# Fitting a minibinder to a recombinase domain

The site on this target, a bacterial resolvase/invertase-type recombinase catalytic domain, poses a chemical problem. Its helices and loops mix oily side chains with polar and charged ones, so a binder must bury the former without stranding the latter. Our binder is a 71-residue miniprotein.

Target sequence: MLHKKLRLIGYVRSGGTSLNVEEQKQKIAEYCTEHDHKLVRYSAVDEGMPGLGLHDSLEALKDYDGIIAIDLNRYVKHHEDRLVDLRPLIQKILHEKKVLIAIDEQFETQTAQGQHTALDLLQEWSDRESTIMPPIHEHTDTSNY

Starting binder: SEEEFFQRLAFAVALFLASSTPEEVKEKKDRVLSILEKNKKNKRVREFREALKEGLGKGQDAAKEVVDKFL

Computed backbone of the complex, before any changes:
């Protein structure tokens, strides 16, 4: 599949990461430059938990190709069942045929890279259960683990 | 936890379906099902695999509906 230049909104949420707001913005901008995507704008910054910034980002998807954040945790409220938040988000992205990017997971929907990553994650998570070691972002963030 | 483990596998299958053409799904579905079968000791994985196998036999849209119900 040919690499497509995407028009993206950057989603930033403080807390739950070693990167402050400006560092998250820089990482998103660098990723977009490296992959030849257009970072159209950032959301309003959410503090601590997903809120109006995420809501506005999701509303804006009708005008953009996708949303990007530094990791999947940006999209999740802090509680034991992270997938309660991720499930409706992923359903919305898939049904609207938009792209979601999480930089640290090296995850992009709707690309050949996304397919390869999905199969690798499926195999890796299956294998790591037998070792009880499930770090999905370990190799992409070697400096702040 | 067993539920967290299941959710990760189901999430990866969702990503695969979202990133694949119908032809690619047909080509790689046996690999996906084989990985799930390897983890059949987990009841949720076992149930998901059986439903997903049936959905994949009907087509990619049916498989996506199965994932939506389990995720």
């Amino acid at each position: 599949m040919l690499h497509k230049k995407l028009r993206l909104i950057g989603y930033v949420r403080s807390g739950g990461t070693s990167l402050n707001v400006e560092e998250q913005k820089q990482k998103i901008a660098e990723y977009c430059t490296e992959h030849d995507h257009k970072l159209v704008r950032y959301s309003a910054v959410d503090e601590g938990m997903p809120g109006l910034g995420l809501h506005d980002s999701l509303e804006a998807l009708k005008d953009y190709d996708g949303i990007i954040a530094i990791d999947l945790n940006r999209y999740v409220k802090h509680h034991e069942d992270r997938l309660v938040d991720l499930r409706p988000l992923i359903q919305k992205i898939l049904h609207e045929k938009k792209v979601l990017i999480a930089i640290d997971e090296q995850f992009e929907t709707q690309t050949a890279q996304g397919q390869h990553t999905a199969l690798d994650l499926l195999q890796e998570w299956s294998d790591r259960e037998s070792t009880i070691m499930p770090p999905i972002h370990e190799h992409t963030d070697t400096s702040n683990y | 936890s067993e539920e967290e483990f299941f959710q990760r596998l189901a999430f990866a299958v969702a990503l695969f379906l979202a990133s694949s053409t119908p032809e690619e799904v047909k080509e790689k579905k046996d690999r996906v099902l084989s990985i799930l079968e390897k983890n059949k000791k987990n009841k949720r994985v076992r149930e998901f695999r059986e439903a997903l196998k049936e959905g994949l036999g009907k087509g990619q849209d049916a498989a996506k509906e199965v994932v939506d119900k389990f995720l």

All structures and outcomes here are computed predictions, not measurements. Each mutant is made from, and compared with, the best design so far.

## 1. F16->L and D68->M

The starting binder has no reliable docked position, so we cannot say what F16, in its first helix, or D68, in its fourth, touches. Are these substitutions affinity-enhancing, affinity-reducing or neutral?

Strongly affinity-enhancing, the prediction says, and both are kept. L16 rests against target Q115, A118 and L119, while M68 grazes target Q91 and L94. Removing a charge near an oily surface may help, but neither substitution is tested alone.

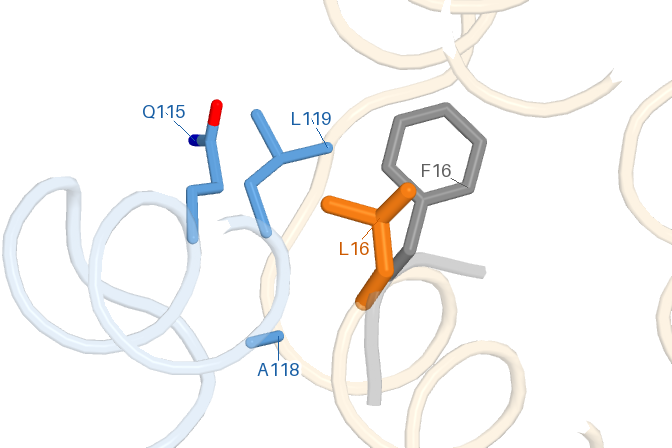
F16->L beside target Q115, A118 and L119, with the old side chain gray, the new one orange and target residues blue. Each close-up shows one of several predicted models, with close polar atoms joined by dashes; a bond that most other predictions lack is treated as absent in the text.

## 2. F11->A, E24->K and M68->F

Binder F11, in the first helix, lies against target L83, L86, I90 and W125. E24, in the second, hydrogen-bonds to target Q115, and M68 skims target Q91 and L94. Do these substitutions make a better binder?

No, a far worse one is predicted, with no dependable placement. Losing the ring from an oily patch is a plausible cause, though the other changes may contribute.

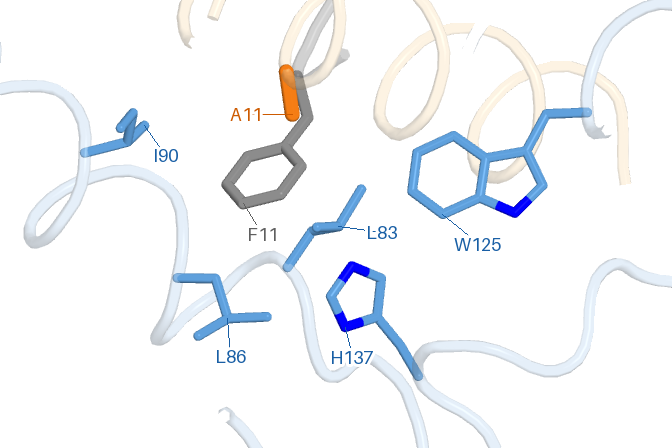
F11->A, overlaid on the earlier pose, with target L83, L86, I90 and W125.

## 3. R8->K, L16->F and K41->D

On the binder's first helix, R8 meets target L83, W125, M133 and P134, and L16 meets target Q115, A118 and L119. Binder K41, in a loop, has no lasting target contact. Is binding tighter or looser?

Tighter, as modelled, and all three carry forward. K8 retains target L83 and W125, F16 retains Q115 and L119, and D41 stays clear. Binder S20 gains a hydrogen bond to target Q115 while S19 loses one. These contacts do not explain the gain, but phenylalanine at 16 is evidently tolerated.

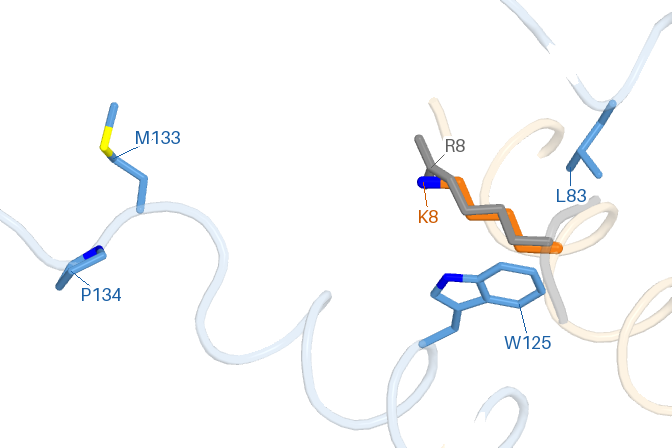
R8->K with target L83, W125, M133 and P134.

## 4. E4->L

Binder E4, early in the first helix, sits near target D81, another negative charge. With leucine there, how well does this design bind?

Probably far less well: the prediction no longer settles on a pose. Removing a repulsion would ordinarily help, so the contacts leave this result unexplained.

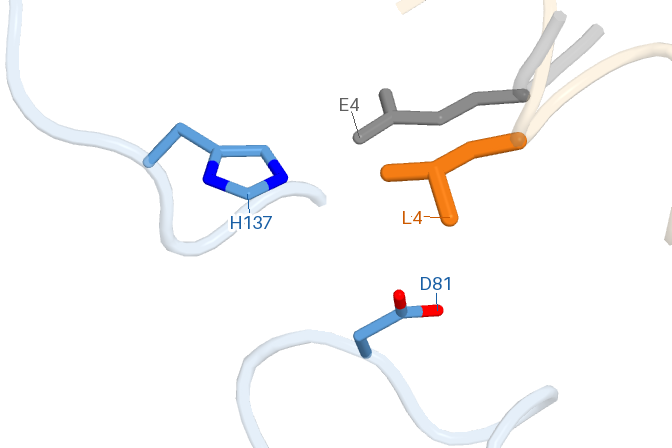
E4->L with target D81 and H137.

## 5. S19->Y, E24->L and V67->W

Binder S19 ends the first helix against target G114 and Q115. E24 hydrogen-bonds to that glutamine, and V67, in the fourth helix, brushes target L94. Does this mutant enhance binding?

No, predicted binding falls sharply, and the docking becomes uncertain. The large rings may not fit, and leucine cannot replace the hydrogen bond, but these effects cannot be separated.

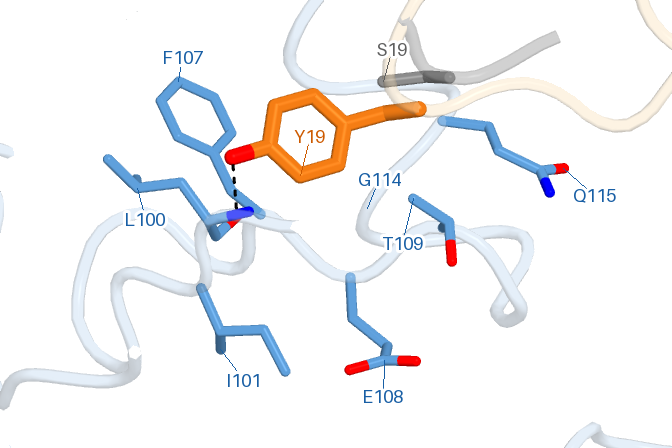
S19->Y with target residues including F107, T109, G114 and Q115.

## 6. E4->L, K28->L and Q60->L

Binder E4 still neighbors target D81. K28, in the second helix, hydrogen-bonds to target Q115, while Q60, in the fourth, makes no consistent target contact. Would you class these three leucines as enhancing, reducing or neutral?

They enhance predicted affinity, and all are kept. The binder shifts: L4 meets target H78, L28 lightly touches Q115 and L119, and L60 stays away. Binder F11 exchanges target L83 and W125 for L72, and binder A18 reaches target I93. Since E4->L alone was harmful, its effect seems to depend on its companions, perhaps through this shift.

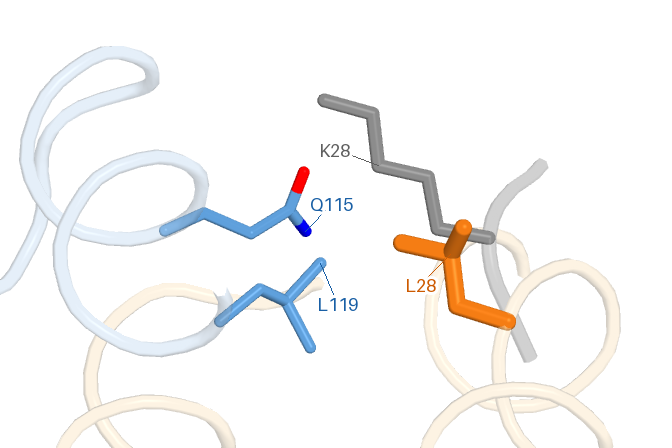
K28->L with target Q115 and L119.

## 7. F5->A

Binder F5, in the first helix, leans on target S126 and E129. Does alanine make this a better binder?

Yes, in the prediction it does, and this becomes the best design so far. A5 still touches target E129. Binder S1 and L4 gain hydrogen bonds to the backbone of target D81, and L4 reaches target L83. A bulky ring against polar neighbors may have kept the helix's start from settling.

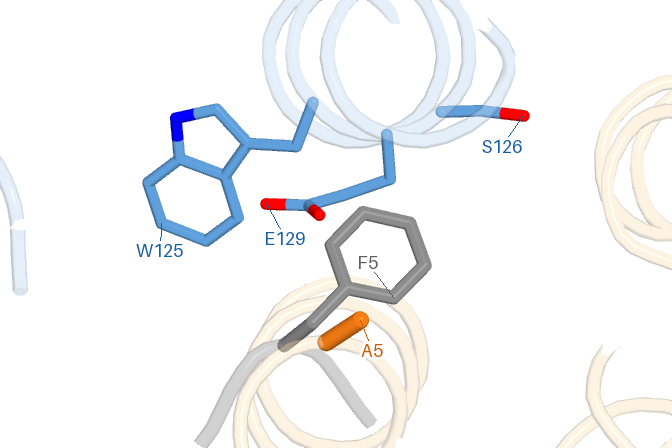
F5->A with target W125, S126 and E129.

## 8. Q7->T and I35->F

Binder Q7, in the first helix, contacts target R82 and L83 and hydrogen-bonds to the latter's backbone. I35, in the second, fits against target L122 and Q123, its backbone bonding to S126. Is the mutant tighter or looser?

Much looser by prediction, with no trustworthy pose. Threonine may be too short to reach the backbone, or phenylalanine too bulky for its place.

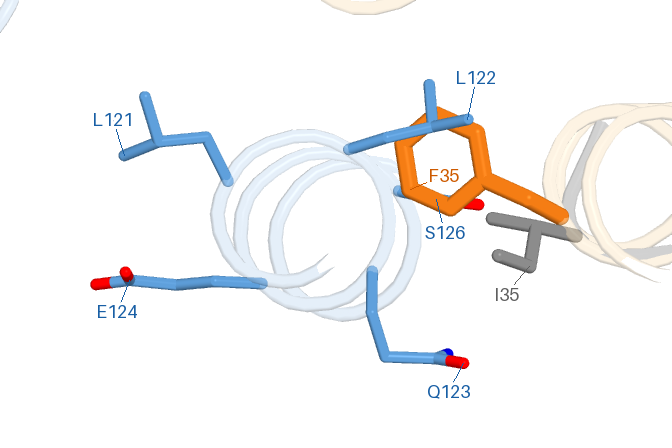
I35->F, overlaid on the earlier pose, with target L122, Q123 and S126.

## 9. Q7->R, S19->T and L28->N

Binder Q7 bonds to the backbone of target L83. S19 bonds to that of target Q110 and touches G114 and Q115, while L28 grazes target Q115 and L119. How well does this mutant bind?

Probably about as well as before, so it is not adopted. R7 bonds to the backbone of target V84 instead, T19 adds contact with target F107 and T109, and N28 remains peripheral. Binder S1 and L4 lose their bonds to target D81, so gains and losses may cancel.

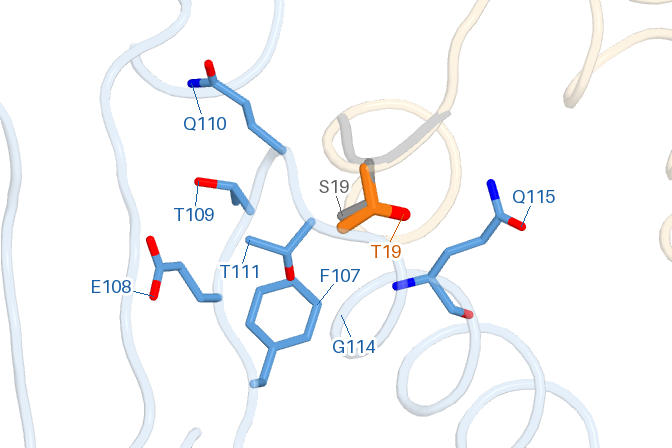
S19->T with target F107, T109, Q110, G114 and Q115.

## 10. K8->V

Binder K8 forms a salt bridge with target E129, touches Y145 and lies near the like charge of R128. Does valine enhance binding?

No, it greatly reduces modelled binding. V8 touches only target W125, and binder S1, L4 and Q7 lose their hydrogen bonds to the target backbone. A long, positive side chain seems to suit this position, and branched valine is also a poor helix former.

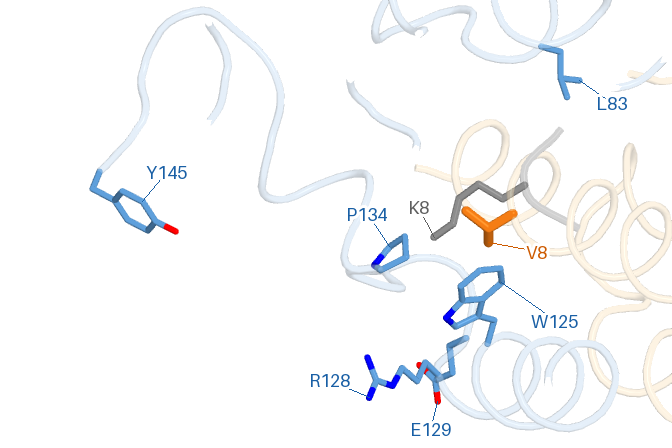
K8->V with target W125, R128, E129 and Y145.

## 11. E3->R, F16->Y and E24->R

Near the start of the binder's first helix, E3 just reaches target D81 and R82. F16 covers target Q115 and L119, and E24 hydrogen-bonds to Q115. In which category does this mutant belong: enhancing, reducing or neutral?

It strongly reduces predicted affinity, leaving no credible docking. Every mutant replacing E24 has now fared badly, which suggests that its bond matters, although other substitutions always accompany it.

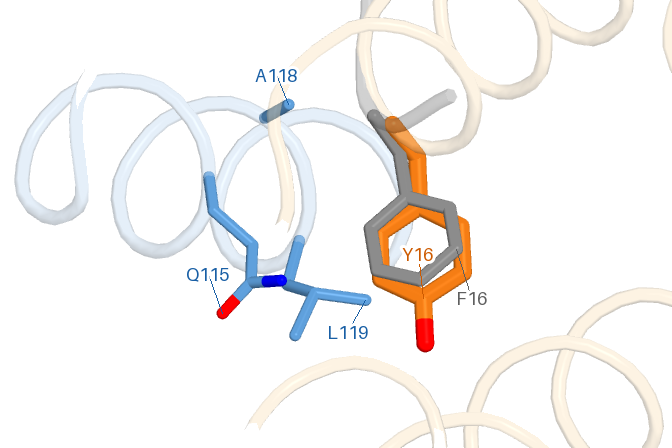
F16->Y, overlaid on the earlier pose, with target Q115, A118 and L119.

## 12. Q7->I, K8->V and L71->E

Binder Q7 bonds to the backbone of target L83, and K8 pairs with target E129. The binder's last residue, L71, bonds through its backbone to target R87. Is this a better binder?

No, it is computed to be far worse and cannot be placed reliably. K8->V was already damaging alone, so we learn little about the other two.

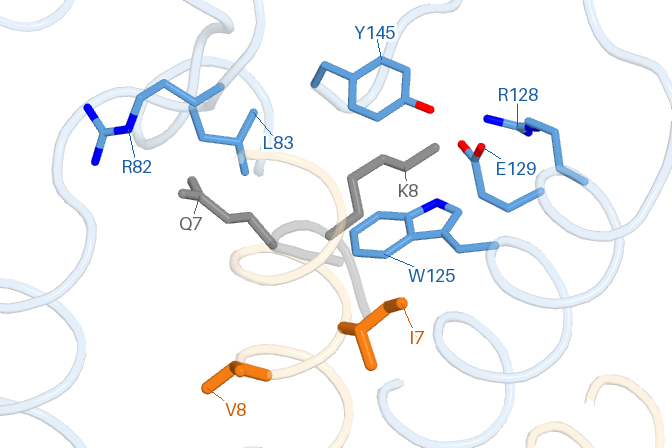
K8->V and Q7->I, overlaid on the earlier pose, with target R82, L83, W125 and E129.

## 13. S20->W, K38->D and L71->Y

Binder S20, in a loop, hydrogen-bonds to target Q115. K38, in the second helix, forms a salt bridge with target D127, and L71 bonds to target R87. Do you expect tighter or looser binding?

The prediction is much looser, without a settled pose. Aspartate at 38 would turn attraction into repulsion, and tryptophan may crowd the loop. Either could be responsible, as could the tyrosine.

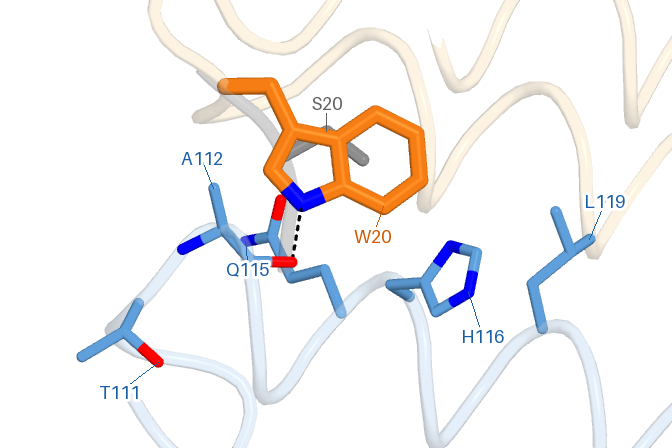
S20->W with target T111, A112, Q115, H116 and L119.

## 14. L15->A and L36->V

Binder L15, in the first helix, nestles against target L72 and F107. L36, in the second, only skims target L122. How well does the design bind with both shortened?

Probably far less well, and its position becomes uncertain. Alanine at 15 would leave an oily hollow unfilled, though valine at 36 might also disturb the binder's fold.

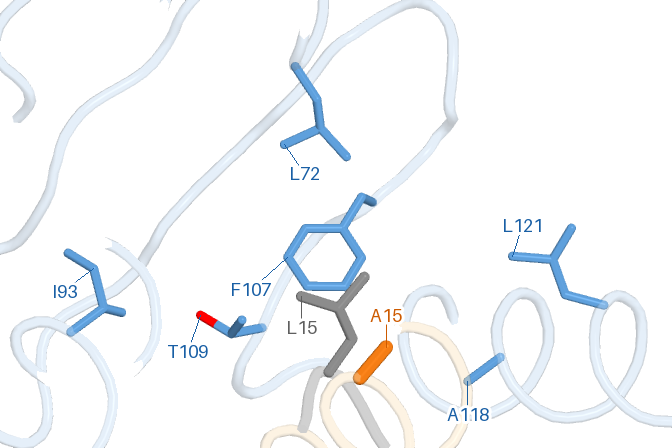
L15->A with target L72, I93, F107, T109, A118 and L121.

## 15. L9->E

Binder L9, in the first helix, lies across target L122, W125 and S126. Does glutamate enhance binding?

No, predicted binding drops steeply. E9 keeps only target L122, while binder N39 and E65 lose hydrogen bonds to the backbone of target S130 and to H95, respectively. Burying a charge against this largely nonpolar surface is likely costly.

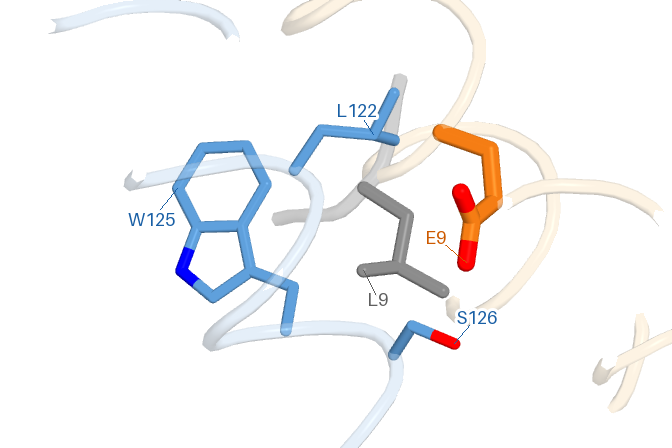
L9->E with target L122, W125 and S126.

## 16. F11->I

Binder F11 now sits among target L72, V76, L86, L89, I90 and W125. Is isoleucine affinity-enhancing, affinity-reducing or neutral?

Affinity-reducing, according to the prediction. I11 reaches only target L86. Being hydrophobic is apparently not enough: this pocket seems to need the ring's size and reach.

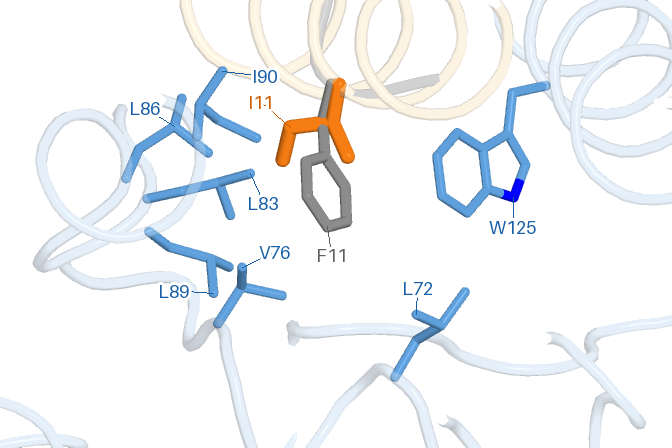
F11->I with target L72, V76, L86, L89, I90 and W125.

## 17. L15->W

Binder L15 rests on target L72 and F107. Does tryptophan make a better binder?

No, a much worse one is predicted. W15 leaves target L72, contacts F107, T117, A118 and L121, and hydrogen-bonds to the backbone of G114. Meanwhile binder S1 and L4 lose their bonds to target D81. The larger ring may gain local contacts by displacing the helix, suggesting that leucine is nearer the size this spot accepts.

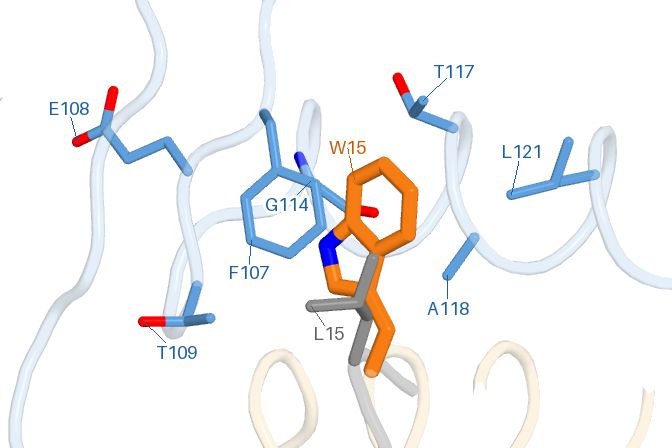
L15->W with target F107, G114, T117, A118 and L121.

## What this target wants

The best design overall is mutant 7, carrying E4->L, F5->A, R8->K, K28->L, K41->D, Q60->L and D68->M. It docks confidently and is predicted to bind far better than the start.

Final binder: SEELAFQKLAFAVALFLASSTPEEVKELKDRVLSILEKNKDNKRVREFREALKEGLGKGLDAAKEVVMKFL

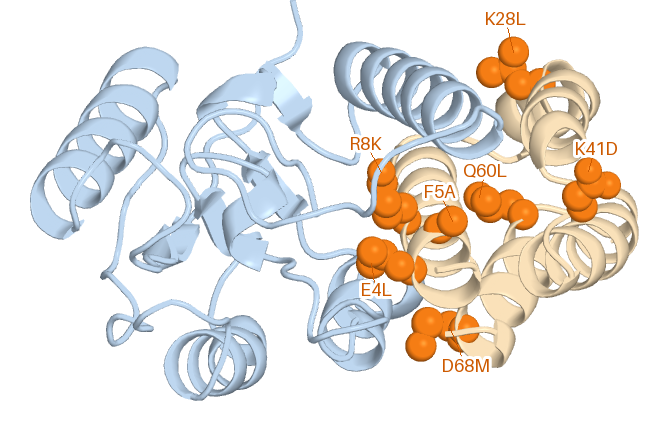
The final complex, with the target pale blue, the binder pale orange and side chains that differ from the start as orange spheres.

The predictions favor an interface carried by the binder's first helix. Single substitutions support a leucine at 9 against target L122 and W125, a phenylalanine at 11 in the pocket around target L86 and I90, and a leucine at 15 against target L72 and F107. They also favor a small residue at 5 and a long, positive one at 8, near target E129.

Evidence for the rim is weaker, since it comes from combined substitutions. There the favored design has polar binder residues: Q7 bonding to the backbone of target L83, S20 and E24 to target Q115, and K38 to target D127. Binder I35 and M68 add nonpolar contact with target L122 and I90, respectively.

The predictions argue against a negative charge at 9, a smaller side chain at 11, valine at 8, and bulky rings at 5 or 15. They favor side chains that fit their own spot while leaving the rest of the helix seated.